# Mutations at the interface of a minibinder and FlgN

A tyrosine near the C-terminus of the target, the FlgN protein from Caproicibacterium, meets all three helices of the 87-residue starting minibinder. The rest of the site is mostly helical, with nonpolar patches set among charged side chains.

Target sequence: MEADQIAHLLQEKSRLFTEFLEISKQMCTADMDLLEQEMQKRLDLQKQIETLDSQLQPLFQANPDAAEAAKNKCDVSRLTAENAKVYDAALKLHGILFQLQKIEPQLRDRLLTERSALLEKLESTQKSPAAAAHRYYQSAHMTYPVARRSPHFGDA

Starting binder sequence: MSRLLKFLRFSKRFFESIVKLLKHFKSQEEIKAAWRNAVIRTMMALLSPPPKIDDDDDDDDDDDDDDDAIRDAVDEIKELLKKIIKE

Folding the sequences together gives this model.
């Protein structure tokens, strides 16, 4: 009973994360103007996933054997048929999460590349491109301890 | 709205989204910690100056509303970074 409901909710969570993954792949190559729309779709999916997690939490607390099956670290030969469904659903989910982890570095690298391209364009094309870039760098610049002076090299 | 402001707002939402994703690696602490540290490094790189900067512009053409919004967006990313490090 509860194990079947857990498996179903894990399958729904996998469906939502599959959409999340596809959106994340599209964000790797989408134009900057489209990225806000794609990000909003990701955020909406995260809210639905949080709702599923709220439903799963008490079910796992009530069924420790299913909770162990969902970790994919149990003795597979000892699973009941019901808990095998939980194990399989969790395994699929963990595979999707692993793919998402593999995609996210591409998005992080894109952020840094887009930053560099934007700053370069600002310097070359805007009425006050140096002023806009300069204000960004001042705001982004982390405070460093002020080095009072470099040691002066002696005449050695 | 300037492209730089859109980029900063997107970046902040992106980092918030990743922090929420880390909750799904609860039983994989090594993966969670590595991913969190990679996000922190990316945020710090985004906040760092580039190596090649012409920064001697004293011209006062900067009373633009976009400049204030850019400053605010950068400050929001700094505050998010502080919260992530504190956790």
């Amino acid at each position: 009973m509860e194990a079947d409901q857990i498996a179903h909710l894990l399958q729904e969570k996998s469906r939502l994360f599959t959409e999340f993954l596809e959106i994340s792949k599209q964000m790797c190559t989408a134009d900057m103007d489209l990225l806000e729309q794609e990000m909003q779709k990701r955020l909406d999916l995260q809210k639905q996933i949080e709702t599923l997690d709220s439903q799963l939490q008490p079910l796992f607390q009530a069924n420790p054997d299913a909770a162990e099956a969902a970790k994919n670290k149990c003795d597979v030969s000892r699973l009941t048929a019901e808990n095998a469904k939980v194990y399989d659903a969790a395994l699929k989910l963990h595979g999707i999460l692993f793919q998402l982890q593999k995609i996210e570095p591409q998005l992080r690298d894109r952020l840094l590349t887009e930053r560099s391209a934007l700053l370069e364009k600002l310097e070359s094309t805007q009425k006050s491109p140096a002023a806009a870039a300069h204000r960004y760098y001042q705001s982004a610049h982390m405070t460093y301890p002020v080095a009072r002076r470099s040691p002066h090299f002696g005449d050695a | 709205m300037s492209r730089l402001l859109k980029f900063l707002r997107f970046s902040k939402r992106f980092f918030e989204s990743i922090v929420k994703l880390l909750k799904h690696f609860k039983s994989q602490e090594e993966i969670k910690a590595a991913w969190r540290n990679a996000v922190i490094r990316t945020m710090m790189a985004l906040l760092s100056p580039p190596p090649k900067i012409d920064d001697d512009d004293d011209d006062d053409d900067d009373d633009d509303d976009d400049d204030d919004a850019i400053r605010d967006a950068v400050d929001e990313i700094k505050e998010l970074l502080k919260k992530i490090i504190k956790e």

That tyrosine is target Y136. Every structure and change in binding described here is a computational prediction, not an experimental observation. Each trial mutates the running best, initially the starting binder, and is compared with it.

## Trial 1

With H24->Y + L47->I, computed binding goes down. In binder helix 1, H24 hydrogen-bonds to target K13 and rests against F17 and L97. Tyrosine reaches target I49 and hydrogen-bonds to D53 instead, while position 47 in helix 2 loses target A140. The binder shifts, and its L4 and L8 leave target Y136, which may outweigh the new contacts.

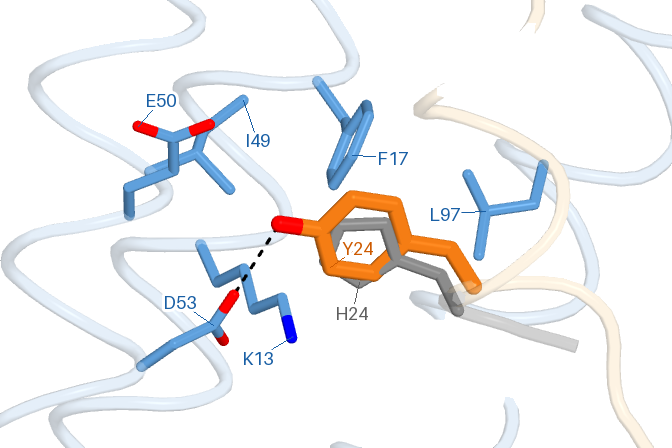
H24->Y, with the old side chain in gray, the new one in orange, and target residues including K13, F17, D53 and L97 in blue. Each close-up shows one of several predicted models, with close polar atoms joined by dashes; the discussion ignores those that don't recur across predictions.

## Trial 2

R13->N + M44->Y is predicted to bind better and becomes the running best. In helix 1, asparagine stays against target M39 and L43 but gives up arginine's hydrogen bond to Q40. In helix 2, M44 has no stable partner, whereas tyrosine lies against target loop residues T143, Y144 and P145. This added packing plausibly explains the gain, although neither mutation is tested alone.

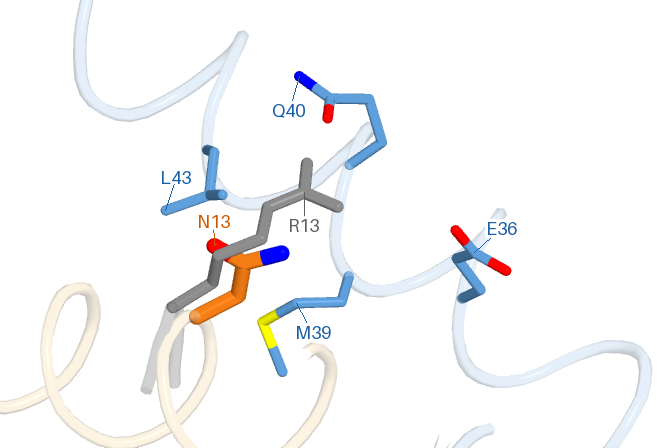
R13->N beside target M39, Q40 and L43.

## Trial 3

R3->M + I70->Q is far less likely to bind, by the model. Methionine firms up a marginal helix 1 contact with target L118, but glutamine in helix 3 loses isoleucine's contact with target Y136. Binder L4 also leaves that ring, and binder Y44 leaves target Y144. Removing nonpolar cover from target Y136 is a likely cost.

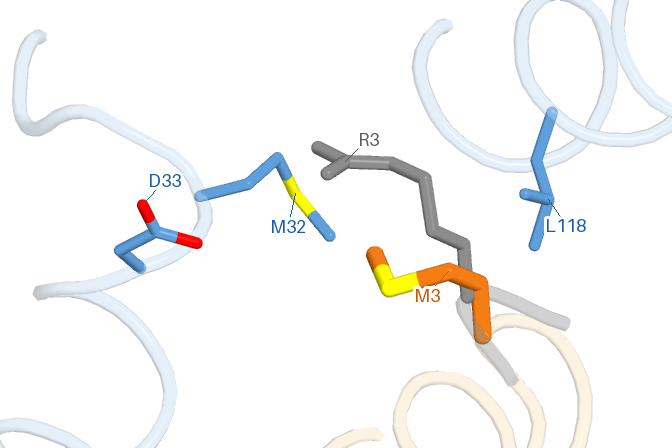
R3->M with target M32, D33 and L118.

## Trial 4

Computed binding drops sharply with L4->V + W35->Q. The shorter valine in helix 1 keeps target L118 and adds L122, but no longer reaches A132 or Y136. In helix 2, glutamine hydrogen-bonds to the backbone of target Q101 but forfeits tryptophan's packing and hydrogen bond with E104. Both mutations remove bulk, and either could be responsible.

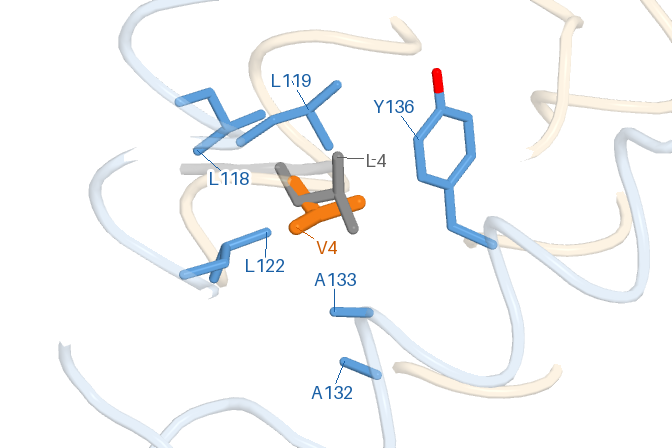
L4->V among target L118, L122, A132 and Y136.

## Trial 5

The L21->R + V74->D variant is predicted to bind much worse, and the model cannot place it reliably. In the running best, L21 of helix 1 sits against target F17 and F20, and V74 of helix 3 against target Y136, S139 and A140. Burying a charge at either aromatic patch is probably costly.

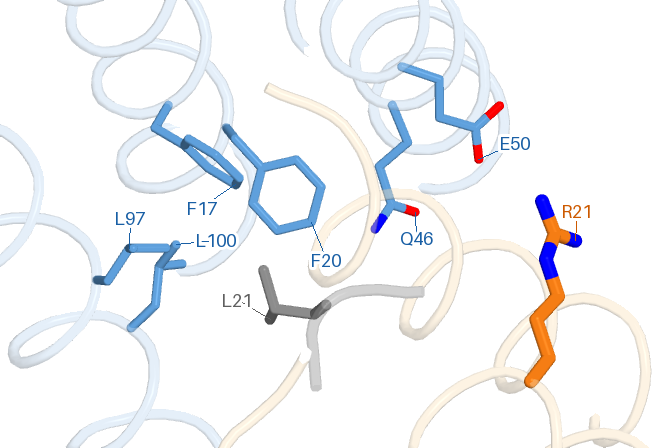
L21->R near target F17, F20 and L100, with the variant laid onto the earlier design's pose.

## Trial 6

K6->R + D55->A raises computed binding, and both mutations carry forward. K6 in helix 1 has no lasting contact, while arginine forms salt bridges with target D33 and E36. Its broad guanidinium group may span this acidic pair more readily than lysine's amine. Loop position 55 only grazes target H134 before and after, though removing its charge could also contribute.

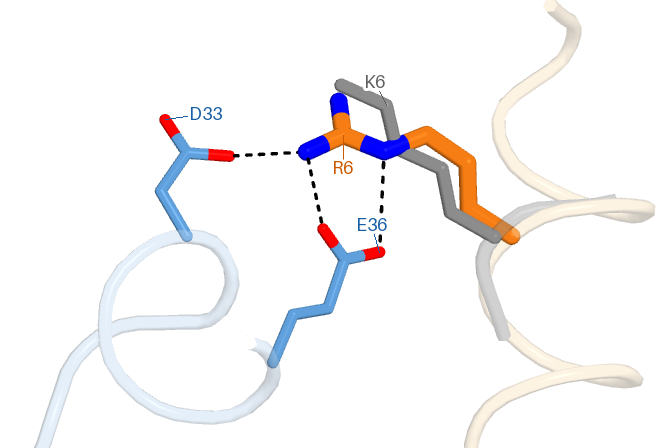
K6->R beside target D33 and E36.

## Trial 7

By the model, L21->F + P49->S makes the design much less likely to bind. Phenylalanine keeps target F17 but exchanges F20 for L97 and L100, suggesting that the ring cannot sit where leucine does. In the binder loop, serine replaces proline's packing against target Y137 and H141 with a hydrogen bond to H141. Neighboring S48 loses its backbone hydrogen bond to target R115, perhaps because the loop loosens.

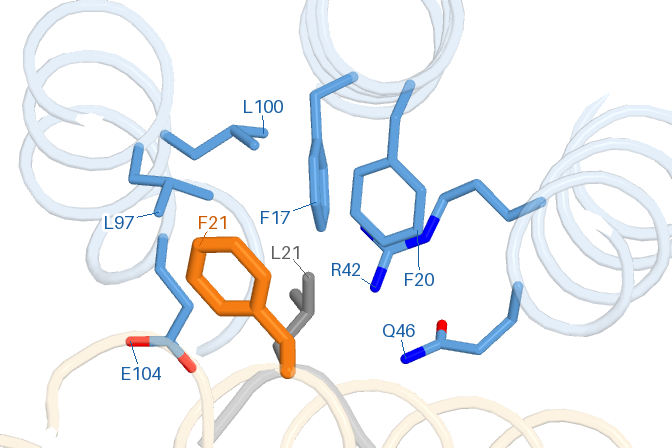
L21->F among target F17, F20, L97 and L100.

## Trial 8

For L4->F + T42->Y, computed binding falls steeply, and no dependable bound arrangement emerges. Beforehand, binder L4 lies against target L118 and Y136, and T42 in helix 2 against target R108 and L112. One or both rings may be too large for these spaces.

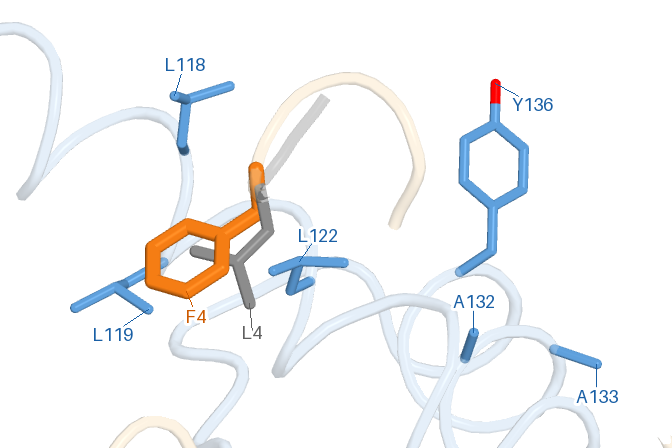
L4->F with target L118, L122, A132 and Y136.

## Trial 9

I18->V + S27->D is more likely to bind, by the model, and becomes the running best. Valine in helix 1 preserves the contact with target E104. In the following loop, aspartate keeps the backbone hydrogen bond to target K73 and adds contact with K71, while binder F10 gains target M32. A negative charge may suit these lysines, although no salt bridge appears and the mutations' effects cannot be separated.

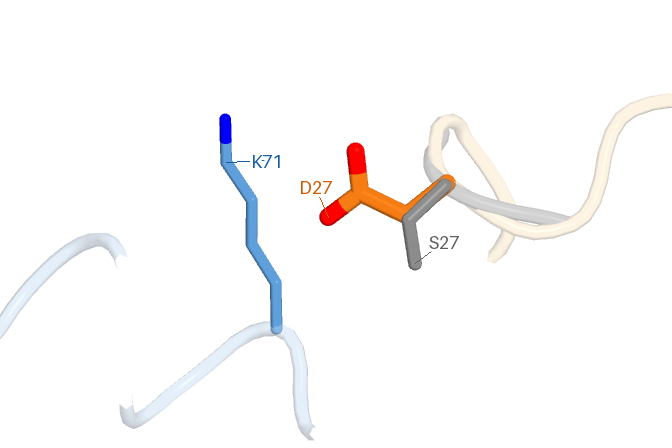
S27->D next to target K71.

## Trial 10

L46->E + A69->D is predicted to bind worse. Glutamate in helix 2 retains the backbone hydrogen bonds to target R115 and Y136 but loses leucine's packing against L111. Binder D27 and Y44 also lose target K71 and P145, respectively. Position 69 in helix 3 has no stable contact in either form, so position 46 is the likelier cause.

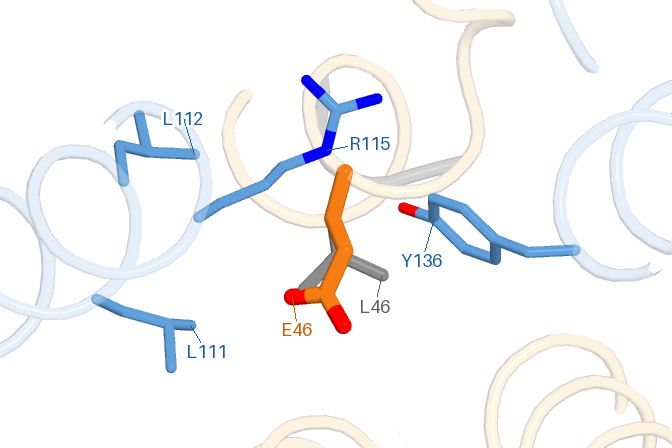
L46->E among target L111, L112, R115 and Y136.

## Trial 11

Computed binding goes down with L46->E + P49->S. Glutamate again loses target L111, and this time the backbone hydrogen bond to Y136 as well. Binder position 49 only brushes the target as either proline or serine. The repeated loss suggests that position 46 needs a nonpolar side chain, despite the positive target R115 nearby.

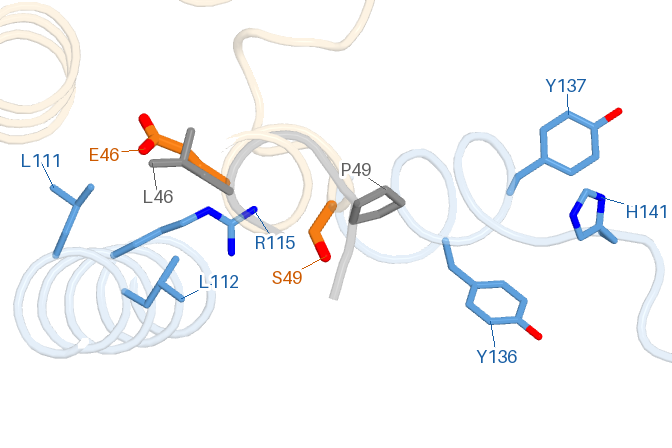
L46->E + P49->S with target L111, R115, Y136 and H141.

## Trial 12

With F25->Y + L46->E, the design is predicted to bind far worse, and its placement becomes uncertain. F25, in helix 1 of the running best, nestles against target L97, F98 and Q101, where an added hydroxyl may fit poorly. The drop exceeds those of the earlier L46->E variants, hinting at a further penalty from tyrosine.

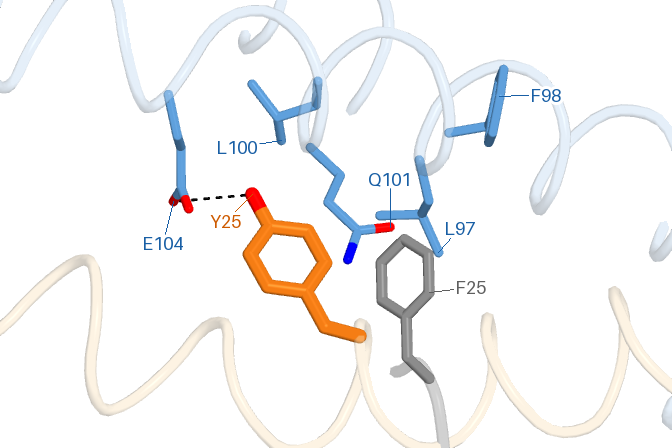
F25->Y beside target L97, F98 and Q101.

## Trial 13

H24->Y + L46->E sends computed binding sharply down. Tyrosine again trades the hydrogen bond to target K13 for one to D53, and binder E46 has no stable contact. As in trial 1, the binder shifts and its L4 and L8 leave target Y136. The recurrence suggests that the larger ring displaces helix 1.

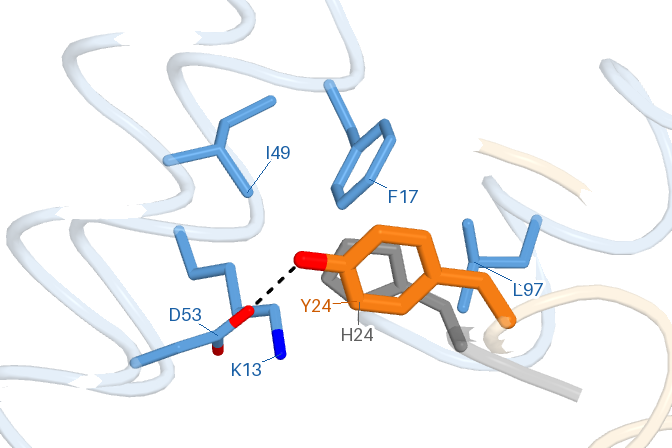
H24->Y with target K13, F17, D53 and L97.

## Trial 14

A45->V + K52->E leaves computed binding essentially unchanged, so the running best stands. Valine in helix 2 keeps target L112 and adds a backbone hydrogen bond to R115. Loop position 52 loses a faint contact with target E123, and binder V18 leaves target E104. These small changes may offset one another.

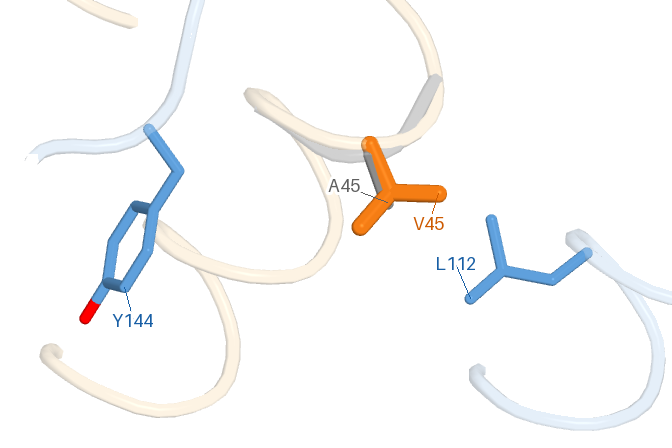
A45->V near target L112 and Y144.

## Trial 15

The loop mutations K52->I + D54->K give a design about as likely to bind, by the model, and are not kept. Isoleucine and binder P49 gain packing against target Y137, while lysine merely skims target A130. Binder L4 and R6 lose packing against target A132 and E36, respectively, possibly canceling any benefit.

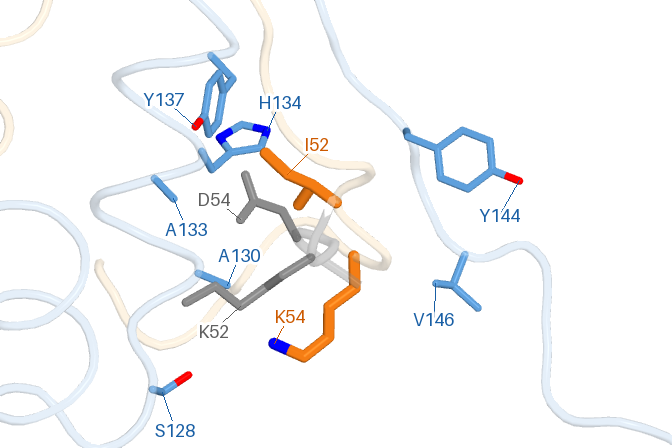
K52->I + D54->K near target A130, H134 and Y137, with the old binder laid onto the new pose.

## Trial 16

F10->H + L21->W is predicted to bind much worse. F10 in helix 1 fills a nonpolar cluster of target M27, M32, L35, M39 and L111, of which the smaller, more polar histidine keeps only L35. Tryptophan retains target F17 and F20 and extends to L100, Q101 and E104. Lost packing at position 10, crowding at position 21, or both could explain the drop.

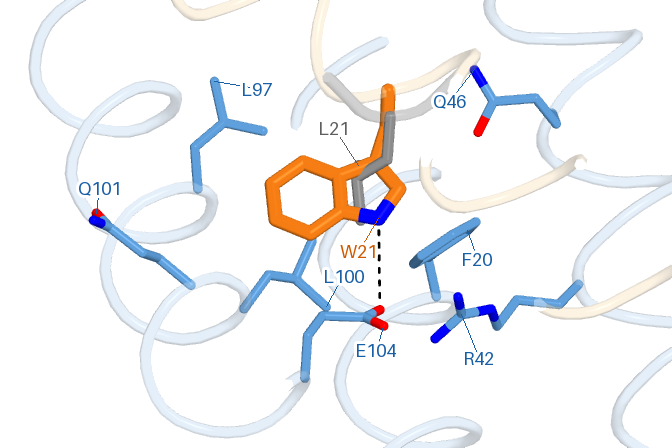
L21->W among target F20, L100, Q101 and E104.

## The final design

The best design comes from trial 9 and is predicted to bind far better than the start, with a confidently modeled interface. It carries K6->R + R13->N + I18->V + S27->D + M44->Y + D55->A.

Final binder sequence: MSRLLRFLRFSKNFFESVVKLLKHFKDQEEIKAAWRNAVIRTMYALLSPPPKIDADDDDDDDDDDDDDAIRDAVDEIKELLKKIIKE

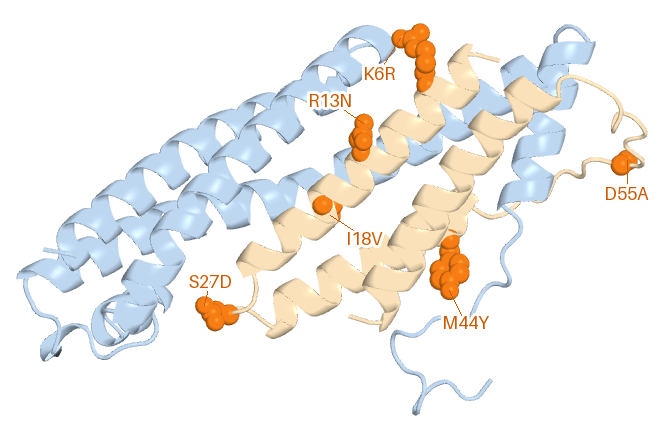
The final complex, with the target in pale blue, the binder in pale orange, and side chains that differ from the start as orange spheres.

## What FlgN wants from a binder

The predictions favor a closely fitted nonpolar face on helix 1: F10 in the target's methionine-rich cluster, L21 against target F17 and F20, and F25 against target L97 and F98. Binder F7 and F14, never varied, extend this face around target L111. Helix 2 contributes a large W35 at target Q101 and E104, a compact T42 at target R108 and L112, and a nonpolar L46 at target L111. The binder's aliphatic L4, L8, I70 and V74 surround target Y136.

Around this core, the favored designs place R6 by target D33 and E36, H24 by target K13, D27 by target K71 and K73, and Y44 against the target's C-terminal loop.

The predictions disfavor charged or more polar replacements in the nonpolar patches, larger rings at binder positions 4, 21, 24 and 42, and trimming L4 and W35 together. Because all mutations come in pairs, each single-position preference remains an inference.